# Reading a minibinder interface with CsoR, candidate by candidate

The target was CsoR, a copper-sensing transcriptional repressor from Bacillota.

Target sequence: MSNEKVLLRLKTARGQIDAVIKMIEDGRYCIDISNQLLAIQSLIKNANNEVLSNHLNNCVKNAVNEHDADQKIDEVIKLLSKL

Starting binder, 84 residues: SPAAEAAERAVLGRRIVDLKRRIRALLRQVDPSSTIASSARKLLAAATELQRTAAQQEVDTVRFKTRVLTELFDVPVTAAKRSQ

Structure prediction before any mutation:
Amino acid sequence: MSNEKVLLRLKTARGQIDAVIKMIEDGRYCIDISNQLLAIQSLIKNANNEVLSNHLNNCVKNAVNEHDADQKIDEVIKLLSKL
Amino acid sequence: SPAAEAAERAVLGRRIVDLKRRIRALLRQVDPSSTIASSARKLLAAATELQRTAAQQEVDTVRFKTRVLTELFDVPVTAAKRSQ
């Protein structure tokens, strides 16, 4: 199930958010807090990329015909240019 | 680490080159006017653009885009096999 990797990344991010909250409550150094937030941001970005990859590939692979698939490939390529 | 990132960028660069080689090989096998060829040309252009711009993108983004383009190439490959 391709969702397992997305869920793991999101659960890891949730734990790291909890950790950052504790760091702030404990008065930890702001640069350490910021670095941890950047790590969380990377986890969320990677989770989103995985969701998009699974969805986009399925849409193209399930295209009605080769012409539909060709147009969907073009749409996916345009979406990638926005990332 | 910077060393690990540089190593991964080198691997991804080689994967992009290999993908482009495989796309060109498919293009030599199929009718240039076919929809299969159209899809392959779009993927070749996208891989070329990724190769050209990879240094300006985060390595995670390059990794993701390389994977997506590689997986999308399965579509014209499969279509070409069915047309034989």

Every structure here, and every gain or loss in binding, was computed rather than measured.

## 1. S38E+L43F+K65F

Predicted binding after S38E+L43F+K65F was greatly reduced, and the candidate could not be placed reliably on the target. In the parent sequence, S38 hydrogen-bonded to target D70, L43 lay against target I73, and K65 hydrogen-bonded to the backbone of target L80 and L83. Glutamate could repel D70, and phenylalanine cannot donate lysine's hydrogen bonds, but neither effect was isolated.

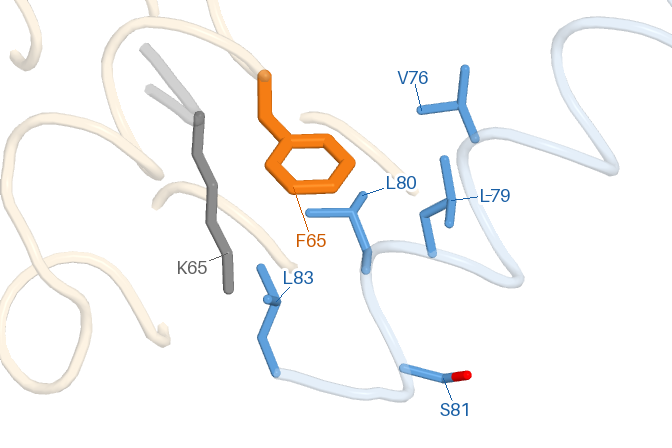
K65F near target L80, S81 and L83, with the old side chain gray, the new one orange and target residues blue. In every panel, a dashed line is a polar contact in that particular model; the text goes by what most predictions agree on, which may be fewer bonds.

## 2. L43M+E71K+L72E

The binder was altered by L43M+E71K+L72E, and its modelled grip loosened sharply. No dependable complex emerged. Binder E71 had only grazed target N57, whereas L43 and L72 had met the target's hydrophobic I73 and V76. Burying a charge there would plausibly be costly.

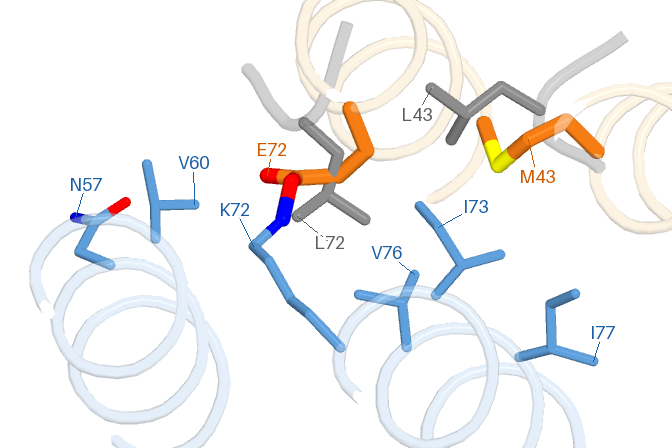
L72E and L43M near target V60, I73, V76 and I77.

## 3. S39Y+K42R+V68Y

The S39Y+K42R+V68Y substitutions severely compromised predicted affinity and left the binding mode uncertain. In the parent sequence, S39 and K42 held target D70 by hydrogen bonds and a salt bridge, while V68 touched target L80. All three side chains grew, so crowding was possible, though its source could not be identified.

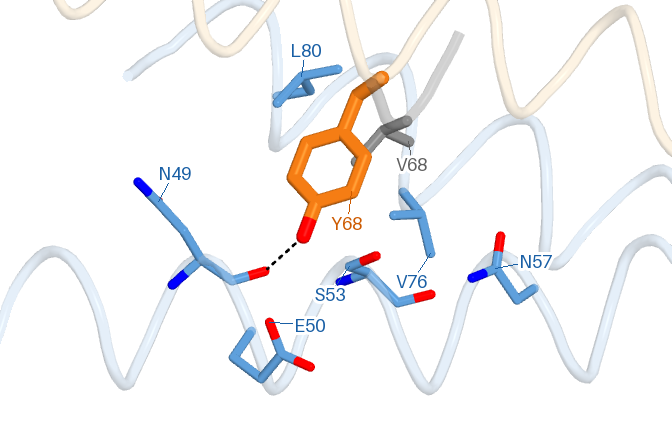
V68Y near target S53, N57, V76 and L80.

## 4. K42Y+V68T+E71Q

Bearing K42Y+V68T+E71Q, the binder was predicted to bind less strongly. Its Y42 still rested against target D70, but the salt bridge was gone, a likely cost of removing the positive charge. Binder T68 touched target L56 as well as L80, and Q71 remained peripheral. Elsewhere, binder T35 lost target E66.

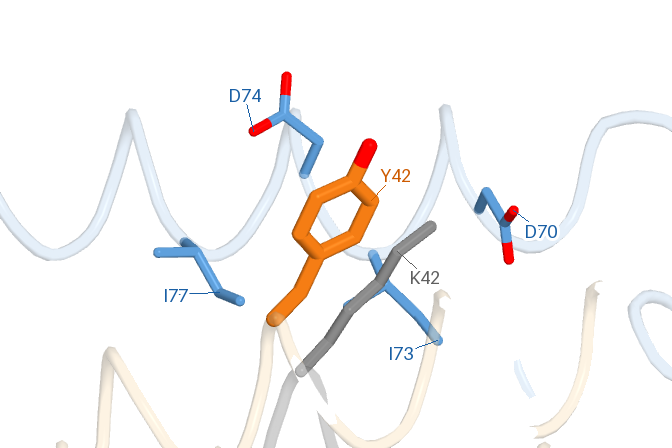
K42Y near target D70, I73 and D74.

## 5. D60S+F64L+E71D

Computed binding after D60S+F64L+E71D was reduced, and the binder shifted on the target. Its F64 had spanned target N49, L80 and L83; the smaller leucine met S53 and L83 instead. Binder S60 and D71 made only glancing contacts. Despite new contacts elsewhere, binder T61 lost its hydrogen bond to target K45, and binder V75 left target I73. The broad ring may have helped seat helix 3.

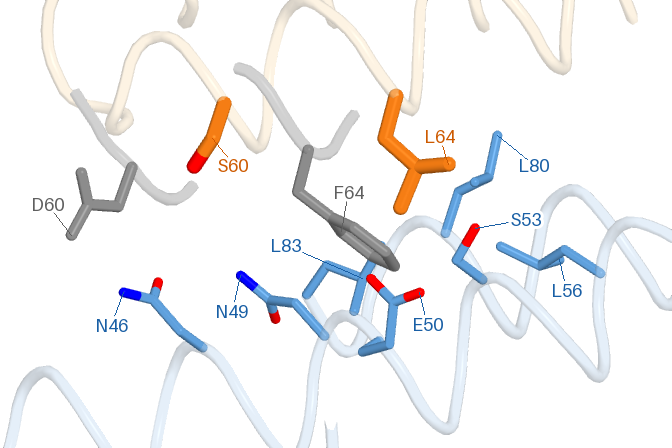
F64L and D60S near target N46, N49, S53, L80 and L83.

## 6. I36V+L43D+K65I

With I36V+L43D+K65I, the binder's predicted hold became much weaker, and no trustworthy arrangement was found. The substitutions shortened the side chain touching target E66, put a charge where leucine had met target I73, and again removed the amine of binder K65. Either of the last two seemed a plausible cause.

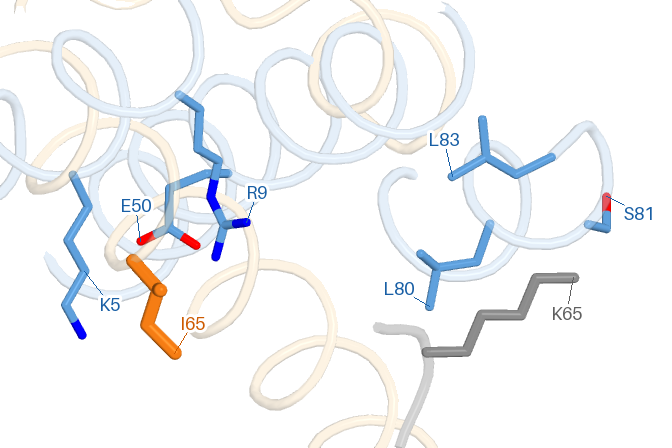
K65I laid onto the parent's pose, near target L80, S81 and L83.

## 7. E58A+V68A+L72R

Making E58A+V68A+L72R cost a great deal of expected affinity, and the candidate had no well-defined position on the target. Binder E58 had merely brushed target K45. Probably more important, alanine offered less surface to target L80, and arginine brought charge toward target V76.

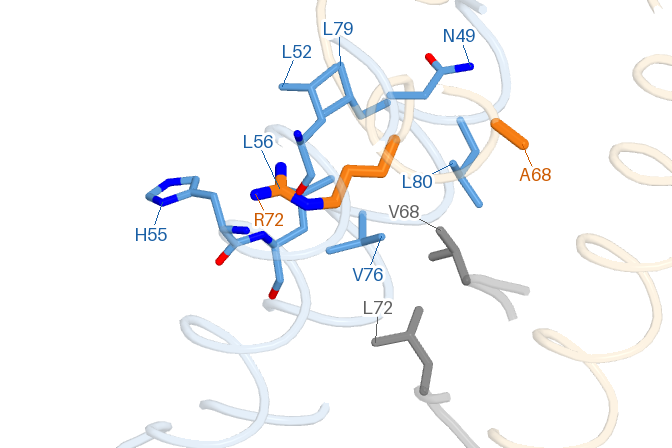
L72R and V68A laid onto the parent's pose, near target L56, V76 and L80.

## 8. F64L+V68T+E71D

Carrying F64L+V68T+E71D, the binder was modelled as binding far less strongly. Its L64 touched only target S53, giving up N49, L80 and L83, while T68 met target L56 and L80 and D71 skimmed target V60. As in candidate 5, which shared F64L+E71D, the contacts with target K45 through T61 and I73 through V75 disappeared. A new salt bridge from binder K42 to target D74 apparently could not compensate.

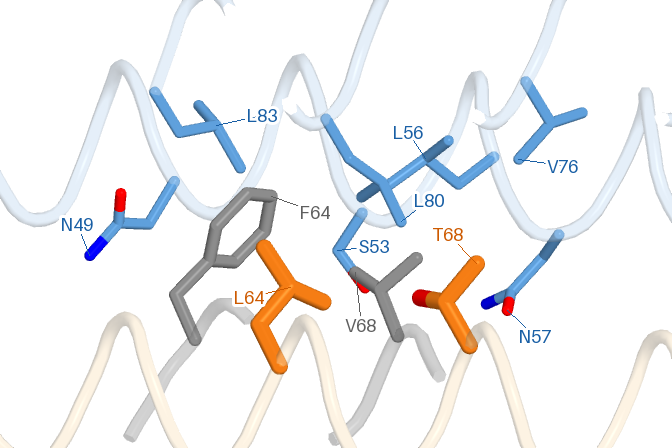
F64L and V68T near target N49, S53, L56, L80 and L83.

## 9. V68Y+A79F+K81R

Predicted binding after V68Y+A79F+K81R was improved, and this candidate became the parent sequence. Where valine had touched only target L80, Y68 nestled against L52, L56, V76 and L80 and hydrogen-bonded to the L52 backbone. Tyrosine suits such a site because its ring covers hydrophobic surface while its hydroxyl finds a polar partner.

Binder F79 extended alanine's contact with target E66 to N65 and A69, and R81 made no lasting contact. The aromatic residues probably supplied the gain, in unknown shares. Since candidate 3 also carried V68Y, its loss now seemed more likely due to S39Y, K42R or the combination.

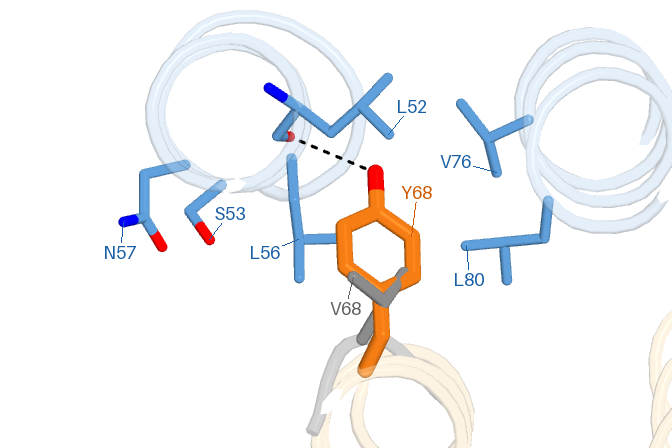
V68Y near target L52, L56, V76 and L80.

## 10. K42H+Y68M+F79N

The new parent sequence was altered by K42H+Y68M+F79N, and its computed grip loosened. Histidine, shorter than lysine and mostly neutral, lost the salt bridge to target D70. Binder M68 touched target S53, L56 and L80 but gave up V76 and L52, hydrogen bond included. Binder N79 kept only target E66. Each loss could have contributed.

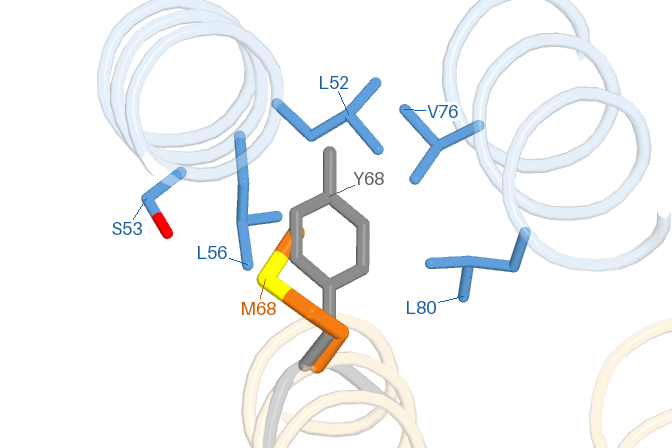
Y68M near target L52, S53, L56, V76 and L80.

## 11. K65L+L69F+L72I

The K65L+L69F+L72I substitutions sharply lowered predicted affinity, with no convincing complex. In the parent sequence, L72 sat among target L56, V60, I73 and V76, and both K65 and L69 leaned on target L80. All the replacements were hydrophobic, so greasiness alone was not enough. Altered shape or the loss of lysine's hydrogen bonds may have been responsible.

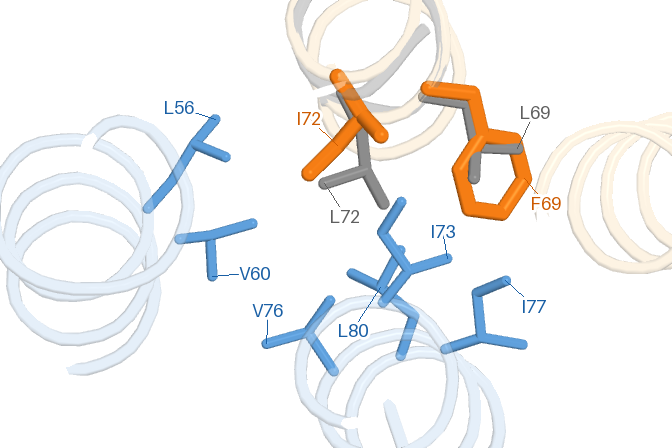
L72I and L69F laid onto the parent's pose, near target L56, I73, V76 and L80.

## 12. Y68T+E71D+F79Q

Bearing Y68T+E71D+F79Q, the binder was expected to bind much less strongly. Its T68 retained only target L80, and Q79 traded the target's N65, E66 and A69 for a faint touch on V60. Binder E71 had formed a salt bridge with target K61 in the parent sequence; aspartate, perhaps too short, did not. Binder L72 and V75 also left target I73, and D60 lost its salt bridge to target K45.

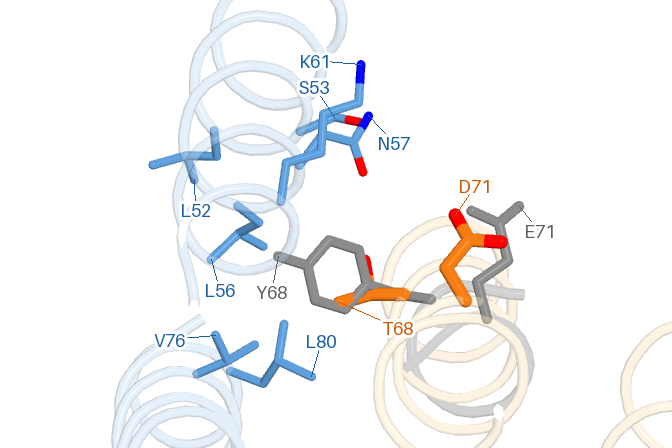
Y68T and E71D near target L52, L56, K61 and L80.

## 13. F64A+E71P+L72H

Modelled binding after F64A+E71P+L72H fell steeply, and the pose could not be determined. Alanine removed the ring that had covered target N49, L52, L80 and L83. Proline could not pair with target K61 and risked kinking helix 3, while histidine put a polar ring at a hydrophobic contact. Any of these might have sufficed.

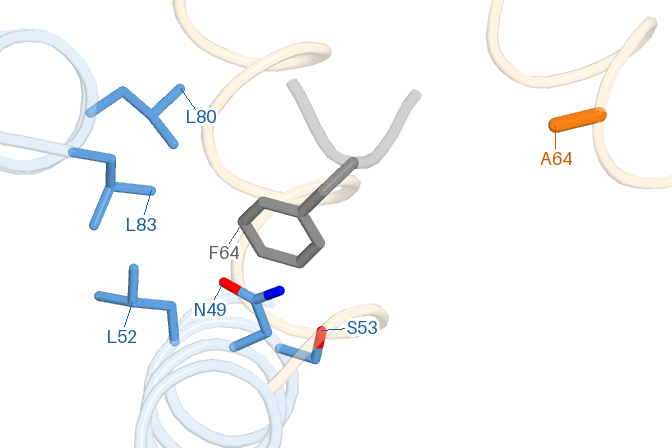
F64A laid onto the parent's pose, near target N49, L52, L80 and L83.

## 14. D18S+T35V+S38K

The binder was altered by D18S+T35V+S38K, and its predicted grip tightened, making this the parent sequence. Binder K38 replaced serine's hydrogen bond to target D70 with a salt bridge, and K42 gained another with target D74. Binder V35 kept target E66 and D70 and added H67, while position 18 had no stable contact before or after.

Binder S39 lost its backbone hydrogen bond to target D70, and F64 lost target L80. Better charge matching along this acidic stretch probably outweighed those losses, though S38K was never tested alone.

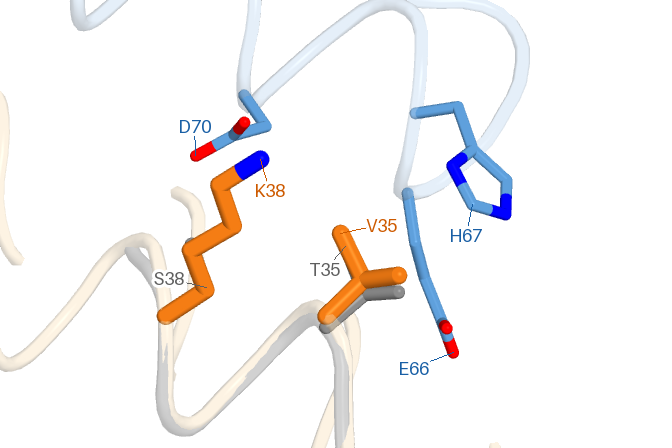
T35V and S38K near target E66, H67 and D70.

## 15. L43V+F64Y+Y68W

The L43V+F64Y+Y68W substitutions badly compromised computed affinity. The shorter V43 scarcely reached target I73. Binder Y64 hydrogen-bonded to target N49 and regained L80 but left L52, while W68 lost target V76 and the hydrogen bond to the L52 backbone. Binder E71 and V75 also lost target L56 and K61, respectively. Larger rings perhaps fitted less well, although these mixed changes did not fully explain so large a drop.

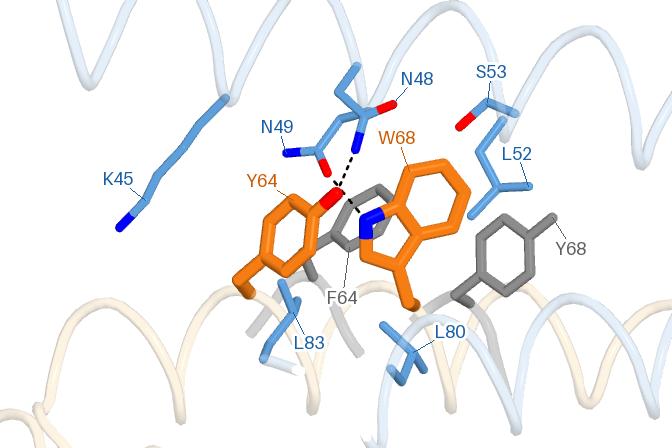
Y68W and F64Y near target N49, L52, S53 and L80.

## 16. Y68T+F79L+S83R

Carrying Y68T+F79L+S83R, the binder was predicted to bind far less strongly. Its T68 touched target L56 and L80 but not L52 or V76, and L79 reached only target E66. Binder R83, where serine had made no lasting contact, formed a salt bridge with target E66, but binder E71 lost its own with target K61. As in candidate 12, shrinking both aromatic residues probably left too much surface uncovered.

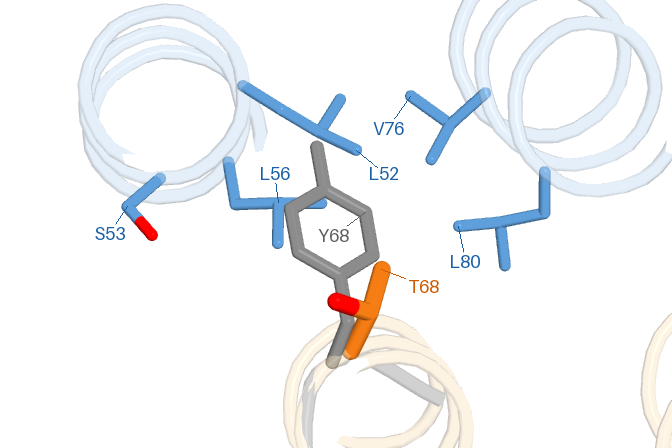
Y68T near target L52, L56, V76 and L80.

## The resulting design

Candidate 14 was the best overall, carrying D18S+T35V+S38K+V68Y+A79F+K81R. Its predicted binding was far better than that of the starting binder, and its interface was modelled with confidence.

Final sequence: SPAAEAAERAVLGRRIVSLKRRIRALLRQVDPSSVIAKSARKLLAAATELQRTAAQQEVDTVRFKTRYLTELFDVPVTFARRSQ

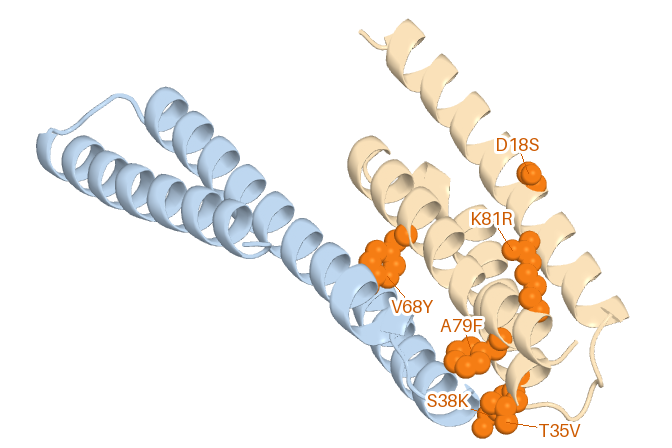
The final complex, with the target pale blue, the binder pale orange and side chains that differ from the start as orange spheres.

## What this target wants from a binder

The predictions favored a close fit over the target's hydrophobic L52, L56, I73, V76, L80 and L83. On the binder, that meant phenylalanine at 64, tyrosine at 68 with its hydrogen bond to the target L52 backbone, and leucines at 43, 69 and 72. Phenylalanine at 79 extended the interface over target N65, E66 and A69.

Around this core they favored complementary polar groups: binder K38 and K42, with the small S39, at target D70 and D74; binder E71 opposite target K61; and binder E58, D60 and T61 around target K45. Binder K65 supplied hydrogen bonds to the backbone of target L80 and L83.

They disfavored charge at binder positions 43 and 72, uncharged residues at 42 and 65, and smaller replacements for the rings at 64, 68 and 79. Even conservative substitutions such as L43V, F64Y and L72I appeared only in candidates with weaker predicted binding. Because substitutions always came in groups, each preference at a single position remained an inference.